The binder, a nanobody, covered a surface of the target Prophage PssSM-03 formed by the face of a helix and a neighbouring strand near the C-terminus. All structures and effects on binding described here came from computational prediction, not from laboratory measurement.

Target sequence: MSKAFDMELFLTGVLTGSHTTRQRHLRQAKAIQTAIADHWQRDNPWTWQKKHLTWFLNHHVNLHAESTRYYYLLTMHLVVLRLGKTWQFTIRQR

Starting binder sequence: QVQLVESGGGLVQPGRSLRLSCAASGYISSTSIMAWYRQAPGKQRELVASIVSEGLTIYADSVKGRFTISRDNGKNTVYLQMNSLKPEDTAVYYCNVPPGSYWGQGTQVTVSS

Predicted structure:
């Protein structure tokens, strides 16, 4: 069975805000999951390392408008918060 | 609705330090993201740093290693320690609770000889 790890269940405790805001975060978290699974073959965020998220930030952020880039950064914060990690990231400003 | 008040800006010489503060009125969840942005004349506003919790931070490449964001949830306050200031850091600095649309007046930072 090739079903993806349940990102909605994973993020339940850290998602905040309106329904619309939570759904945006969930869509973006699933996009992060898909990208990491496609490139690194890891769809379970409990197996992710800092390098997987750093790769996503640096390879996908410049494909989006500035506002969308900021929302991906917020979503990344929530993923890392849920993982319980203390990772610092650097983003290239355009 | 949350009001945000920035303070701590000023005119300083290159290489000096400033510490910015942002006090929020109203409720802010301990899991909310708090962030600093800056805008120089004629430029778009850019993210400087963001924080959810101690140790979970993102920095702009241009300020890496020089600026440190921190947060005091007991006082609903976020800080930006700015070391080794450069003329290109000159801007109005704003804090925000993304993705919120509430922007304060900001605090001016001017770095010049």
């Amino acid at each position: 069975m090739s079903k993806a790890f349940d990102m909605e269940l994973f993020l339940t405790g850290v998602l905040t805000g309106s329904h619309t805001t939570r759904q945006r975060h969930l869509r973006q978290a699933k996009a992060i999951q898909t990208a990491i699974a496609d490139h690194w073959q890891r769809d379970n965020p409990w197996t992710w390392q800092k390098k997987h998220l750093t790769w996503f930030l640096n390879h996908h952020v410049n494909l989006h408008a500035e506002s969308t880039r900021y929302y991906y950064l917020l979503t990344m914060h929530l993923v890392v918060l849920r993982l319980g990690k203390t990772w610092q990231f650097t983003i290239r400003q355009r | 609705q949350v009001q945000l008040v920035e303070s701590g800006g000023g005119l300083v010489q290159p290489g000096r330090s400033l510490r910015l503060s942002c006090a929020a009125s109203g409720y802010i969840s301990s899991t909310s993201i708090m962030a600093w942005y800056r805008q120089a004349p004629g430029k778009q506003r850019e993210l400087v740093a963001s924080i959810v919790s101690e140790g979970l931070t993102i920095y702009a490449d241009s300020v890496k290693g020089r600026f440190t964001i921190s947060r005091d949830n007991g006082k609903n306050t976020v800080y930006l320690q700015m070391n080794s200031l450069k003329p290109e850091d000159t801007a109005v600095y704003y804090c925000n609770v993304p993705p919120g649309s509430y922007w304060g007046q900001g605090t001016q930072v001017t770095v010049s000889s």

Residues are numbered sequentially along each chain, not by an antibody scheme. In the starting model, the binder's CDR2 ran alongside the target strand, making backbone hydrogen bonds to Trp87, Phe89 and Ile91. Side chains from all three CDRs met the target helix between Tyr70 and Leu81. Each round edited the best design so far, called the parent sequence.

Carrying Tyr59Arg in CDR2, the binder of round 1 was predicted to bind about as well as the parent sequence. Arginine kept the backbone hydrogen bonds to target Phe89 and Ile91 and added a contact with Gln88. The position appeared to contribute mainly through its backbone, and the edit was not kept.

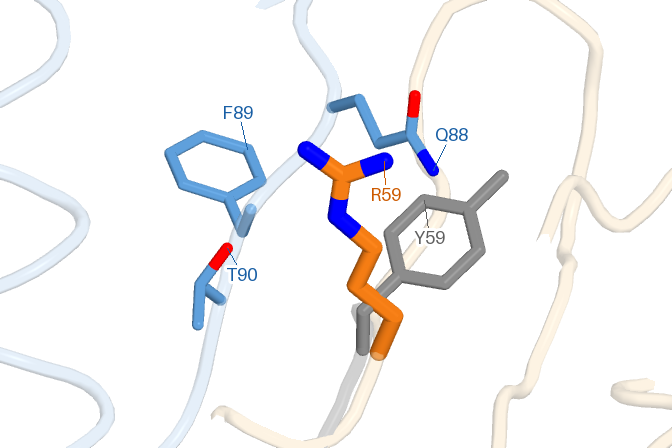
Tyr59Arg near target Gln88, Phe89 and Thr90, with the old binder laid onto the new pose (old side chain gray, new one orange, target residues blue). Here and below, any dashes link polar atoms that lie close in one sampled model; the text counts only contacts that most of the models share.

As for Val52Asp and Ile58Arg in round 2, predicted binding was far weaker. In the parent sequence, these CDR2 residues had lain against target His77 and Leu81, and against Leu73, His77, Phe89 and Ile91, respectively. The variant could not be placed reliably. Burying charges in this largely nonpolar surface was probably costly, although the two edits were not separated.

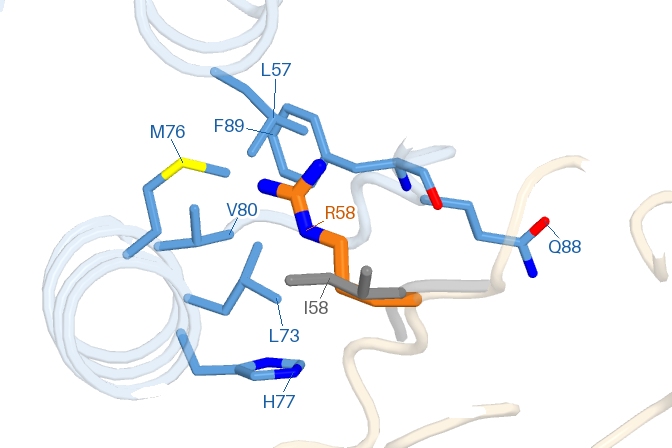
Ile58Arg laid onto the earlier pose, among target residues including Leu73, His77 and Phe89.

Round 3 set Ser50Pro and Ile58Val, both in CDR2, against the parent sequence, which held the predicted advantage. Ser50 had formed a hydrogen bond with target His77, and the variant's placement was uncertain. Proline cannot make that side-chain bond and can distort a strand, but this round could not assign the loss to either edit.

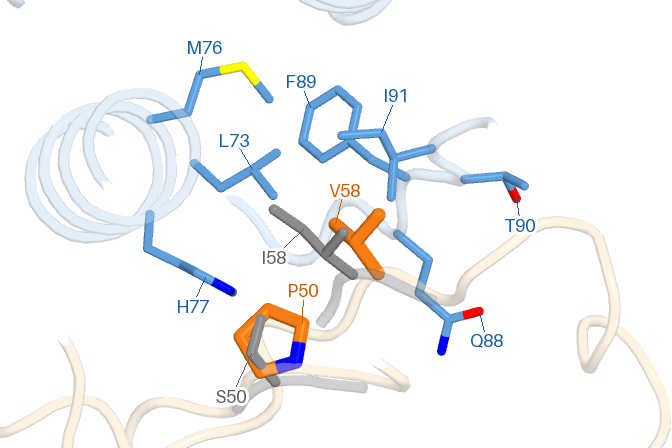
Ile58Val and Ser50Pro laid onto the earlier pose, near target Leu73, His77, Phe89 and Ile91.

With Thr57Met in CDR2, the binder of round 4 was expected to bind worse than the parent sequence. Thr57 had paired through its backbone with target Phe89, whereas the variant found no dependable binding position. Threonine branches at its β-carbon, which favors an extended strand, and unbranched methionine may have supported the pairing less well.

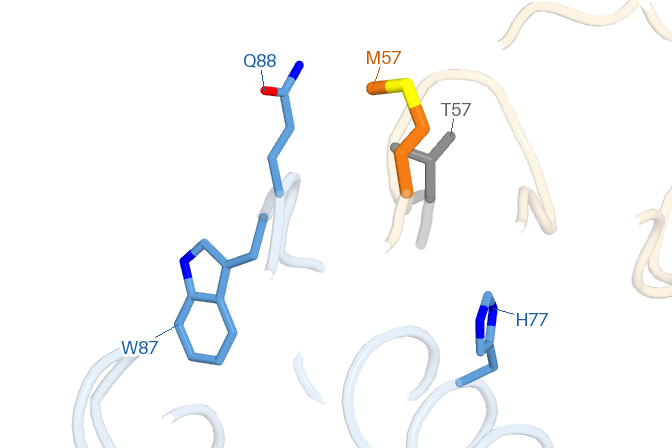
Thr57Met beside target His77, Trp87 and Gln88.

In round 5, Ile33Leu in CDR1 and Thr57Ile in CDR2 gave tighter predicted binding. The pose shifted, and residue 33 moved from target Leu74 and His77 to Tyr70 and Leu73. Ile57, β-branched like threonine, kept the backbone bond to Phe89, added one to Trp87 and rested against Gln88. Binder Leu56 also reached Phe89, while binder Lys64 left Thr90. Better strand pairing and a new fit on the helix could each have contributed, and both edits entered the parent sequence.

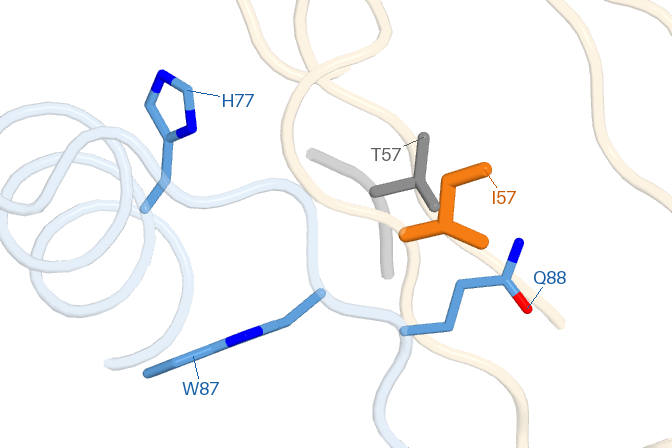
Thr57Ile beside target His77, Trp87 and Gln88.

Round 6 compared Leu33Pro and the CDR2 edit Ser53Thr with the parent sequence, and the prediction favored the parent by a wide margin. Leu33 had rested on target Tyr70 and Leu73, while Ser53 had only grazed His77. No reliable complex emerged. Proline may have removed nonpolar contact and strained CDR1, though a role for threonine could not be excluded.

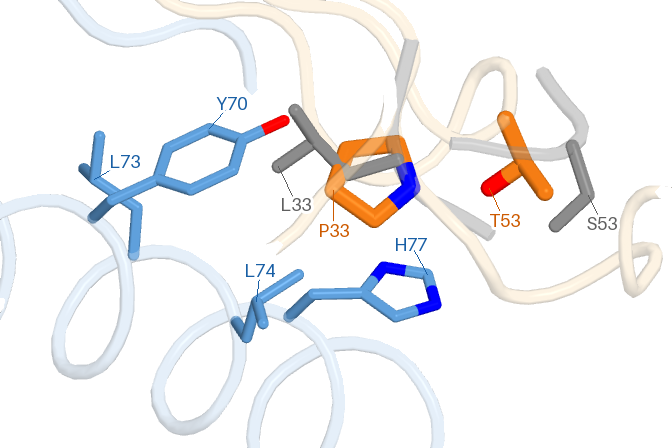
Leu33Pro and Ser53Thr near target Tyr70, Leu73, Leu74 and His77.

Bearing Pro99Leu in CDR3, the binder of round 7 was predicted to bind less well than the parent sequence. Proline had touched target Tyr70, and leucine touched both Tyr70 and Tyr71. Binder Val52 and Lys64 also gained contacts, with Leu74 and Thr90. These gains did not explain the result; proline's rigidity may have helped to shape the short loop.

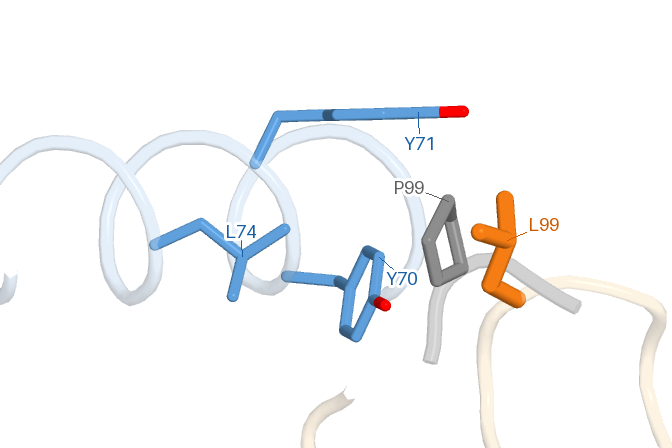
Pro99Leu beside target Tyr70, Tyr71 and Leu74.

For Ile57Glu in round 8, modelled binding was much looser. Ile57 had bonded to the backbone of target Trp87 and Phe89 and leaned on Gln88, but the variant had no well-defined placement. Like methionine, glutamate lacks a β-branch, and its charge may have been a further burden at the paired strands.

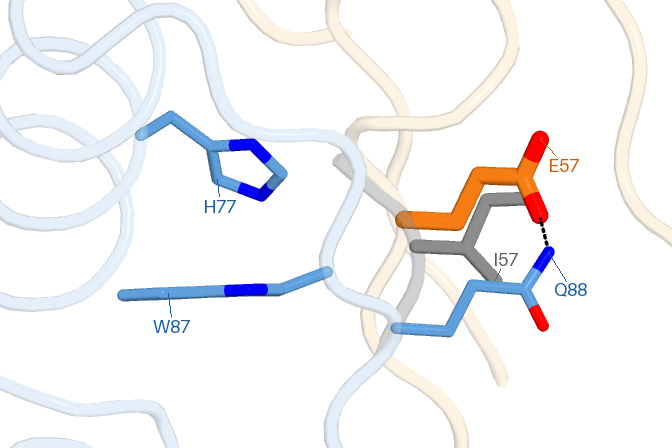
Ile57Glu beside target His77, Trp87 and Gln88.

Between Leu56Arg in CDR2 and the parent sequence, round 9 gave a large predicted advantage to the parent. Leu56 had sat against target His77 and Phe89, where helix and strand meet. The arginine variant could not be positioned with confidence, consistent with a site that poorly accommodates a long, charged side chain.

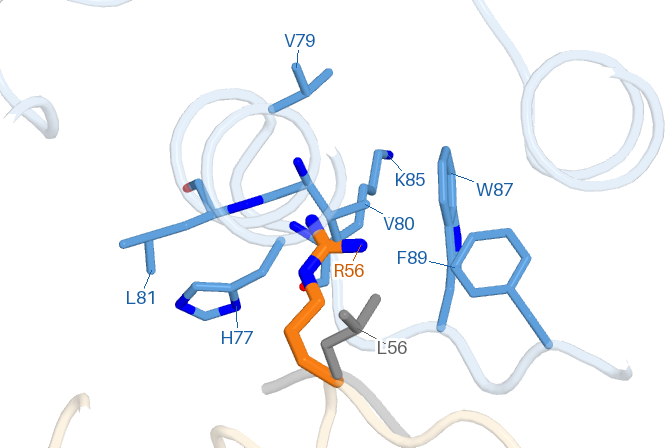
Leu56Arg laid onto the earlier pose, among target residues including His77, Val80, Trp87 and Phe89.

Carrying Glu54Tyr in CDR2, the binder of round 10 was computed to bind worse than the parent sequence. Glutamate had only brushed target Thr86, and tyrosine only brushed His77, while binder Lys64 regained Thr90. The ring found little to rest on, but the contacts did not account for the decline.

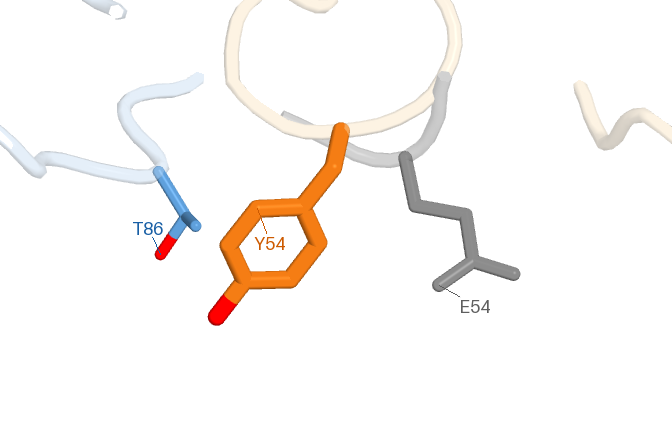
Glu54Tyr with target Thr86.

As for Ile58Arg, tried alone in round 11, predicted binding was far weaker. Ile58 had occupied a hydrophobic patch formed by target Leu57, Leu73, Phe89 and Ile91, and the variant's position was unresolved. This edit was therefore damaging without its partner from round 2, probably because the patch could not compensate a buried charge.

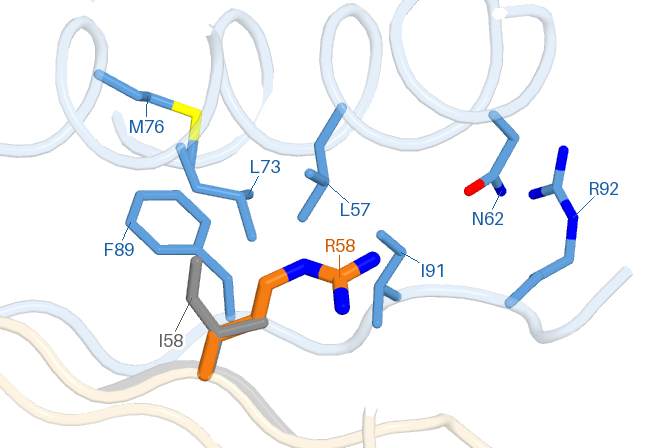
Ile58Arg laid onto the earlier pose, among target residues including Leu57, Leu73, Phe89 and Ile91.

Round 12 set Leu56Phe against the parent sequence, and the variant held a large predicted advantage. Phenylalanine kept leucine's contacts with target His77 and Phe89 and extended to Leu73, Met76 and Val80. Its broad, nonpolar ring appeared to fill the groove between helix and strand more completely. The edit joined the parent sequence.

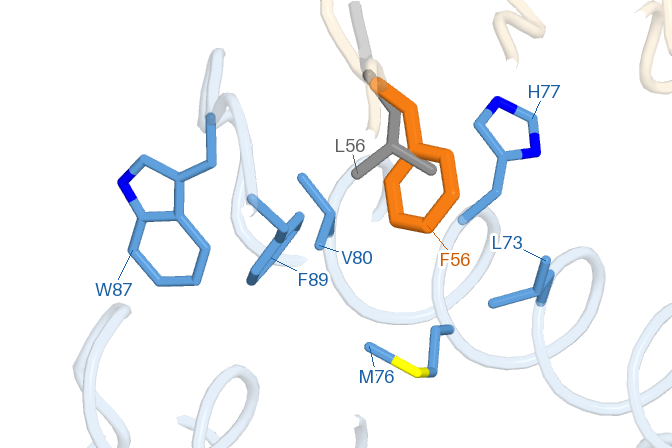
Leu56Phe among target Leu73, Met76, His77, Val80, Trp87 and Phe89.

With Phe56Thr and Pro99Gly, the binder of round 13 was expected to bind far worse than the parent sequence. Thr56 still touched target His77, Val80 and Phe89 and made a backbone hydrogen bond to His77, but no longer reached Leu73 or Met76. Gly99 held no stable contact where proline had met Tyr71, and binder Gly55 lost its backbone bond to Trp87. An underfilled groove and a looser CDR3 were both plausible causes.

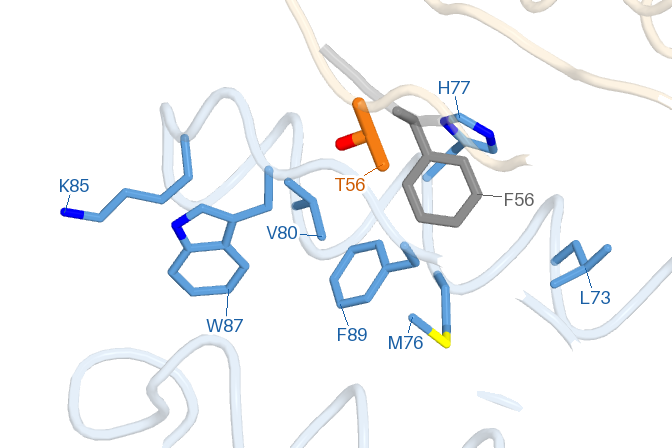
Phe56Thr among target residues including Leu73, Met76, His77, Val80 and Phe89.

In round 14, Val52Gln and Phe56Leu gave much looser predicted binding. Val52 had lain against target His77 and Phe56 had filled the groove, whereas the variant yielded no trustworthy complex. Returning to leucine undid the large gain of round 12 and may have been sufficient, leaving the effect of glutamine unknown.

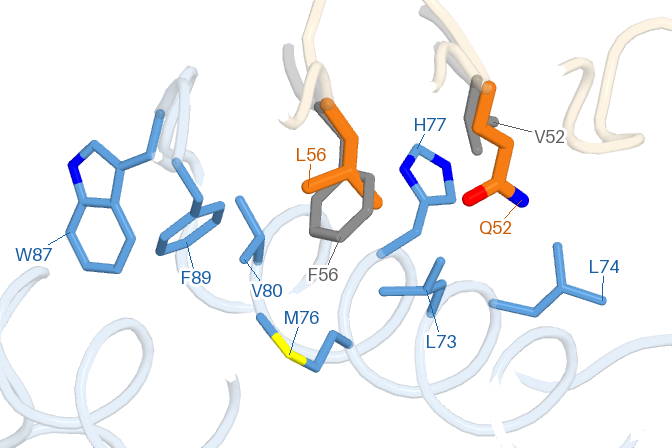
Phe56Leu and Val52Gln near target residues including Leu73, His77, Val80 and Phe89.

Round 15 compared Ile58Val and the CDR3 edit Pro98Asn with the parent sequence, and the prediction favored the variant. Val58 kept target Phe89 and Ile91 but gave up Leu57 and Leu73. Asn98 stayed against Tyr70 without the backbone hydrogen bond that proline had made. These losses did not explain the gain, and neither edit could be credited alone. Valine's success in this pair did cast more suspicion on Ser50Pro in round 3, although the background had changed. Both edits were carried forward.

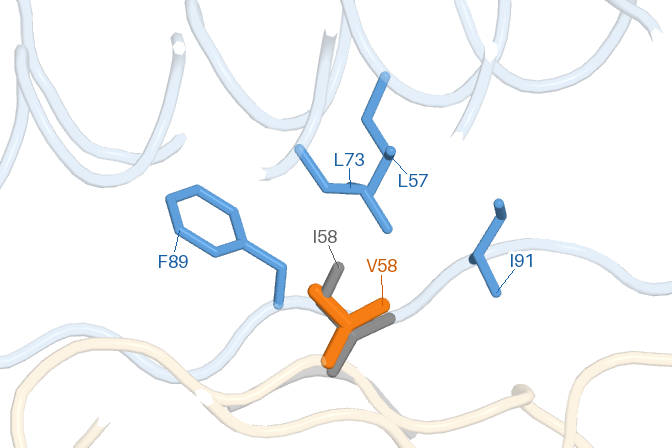
Ile58Val among target Leu57, Leu73, Phe89 and Ile91.

Bearing Ser50Thr and Phe56Tyr, the binder of round 16 was predicted to bind far worse than the parent sequence. Ser50 had made only marginal contact with target Leu73, while Phe56 had been enclosed in the groove. The variant could not be placed reliably. Tyrosine's hydroxyl may have been unwelcome among nonpolar neighbours, or threonine's extra methyl may have crowded the interface.

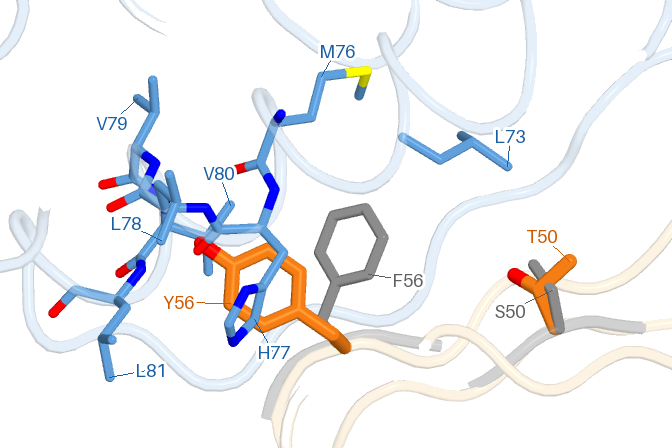
Phe56Tyr and Ser50Thr laid onto the earlier pose, near target residues including Leu73, Met76, His77 and Val80.

For Pro99Ile in round 17, modelled binding was looser. Proline had only skimmed target Tyr70 and Leu74, whereas isoleucine pressed against Glu66 and Tyr70. However, binder Tyr37 lost its hydrogen bond to Glu66, Asn98 left Tyr70 and Lys64 left Thr90. As with leucine, added contact did not help, again suggesting that proline served the loop's shape.

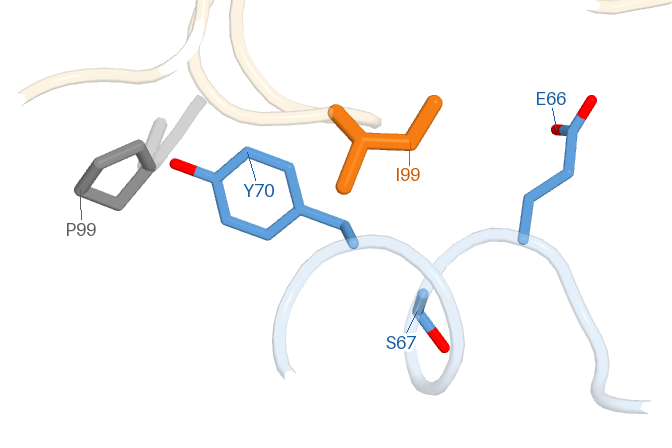
Pro99Ile near target Glu66, Ser67 and Tyr70, with the old binder laid onto the new pose.

The best design overall was that of round 15, which combined Ile33Leu, Leu56Phe, Thr57Ile, Ile58Val and Pro98Asn. It was predicted to bind far better than the starting binder, and its interface was modelled with confidence.

Final binder sequence: QVQLVESGGGLVQPGRSLRLSCAASGYISSTSLMAWYRQAPGKQRELVASIVSEGFIVYADSVKGRFTISRDNGKNTVYLQMNSLKPEDTAVYYCNVNPGSYWGQGTQVTVSS

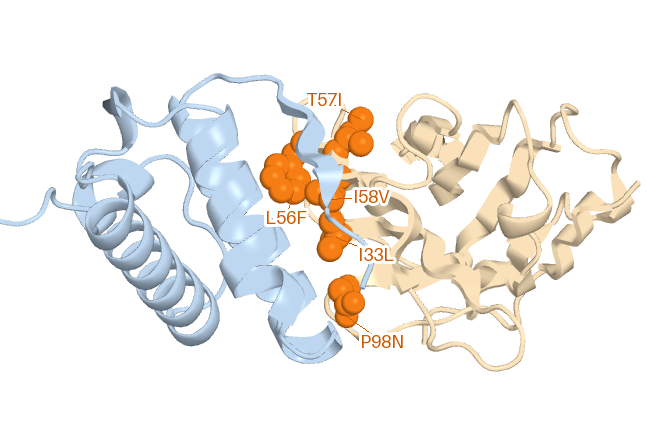
The whole final complex, with the target pale blue, the binder pale orange and side chains that differ from the start as orange spheres.

On this target, the predictions favored a CDR2 that paired with the strand at Trp87, Phe89 and Ile91 while presenting nonpolar side chains to the adjoining groove. The clearest preference was for phenylalanine at binder position 56, against target Leu73, Met76, His77, Val80 and Phe89. Position 57 appeared to need a β-branched residue, position 58 suited valine or isoleucine, and position 59 accepted either tyrosine or arginine.

Along the helix, the favored design placed Leu33 against target Tyr70, Leu73 and Leu74, Val52 against His77 and Asn98 against Tyr70, and retained Pro99. Polar framework contacts, which no edit tested directly, flanked this core: binder Tyr37 and Arg45 engaged target Glu66, Lys64 engaged Thr90, and Glu46, Asp61 and Ser62 engaged Gln93.

The predictions disfavored arginine at binder positions 56 and 58, glutamate or methionine at 57, tyrosine at 54, and leucine or isoleucine at 99. Proline at 33 or 50, polar residues at 52, and threonine or tyrosine at 56 also appeared only in weaker predicted binders, but always alongside another edit, so the case against them was less certain.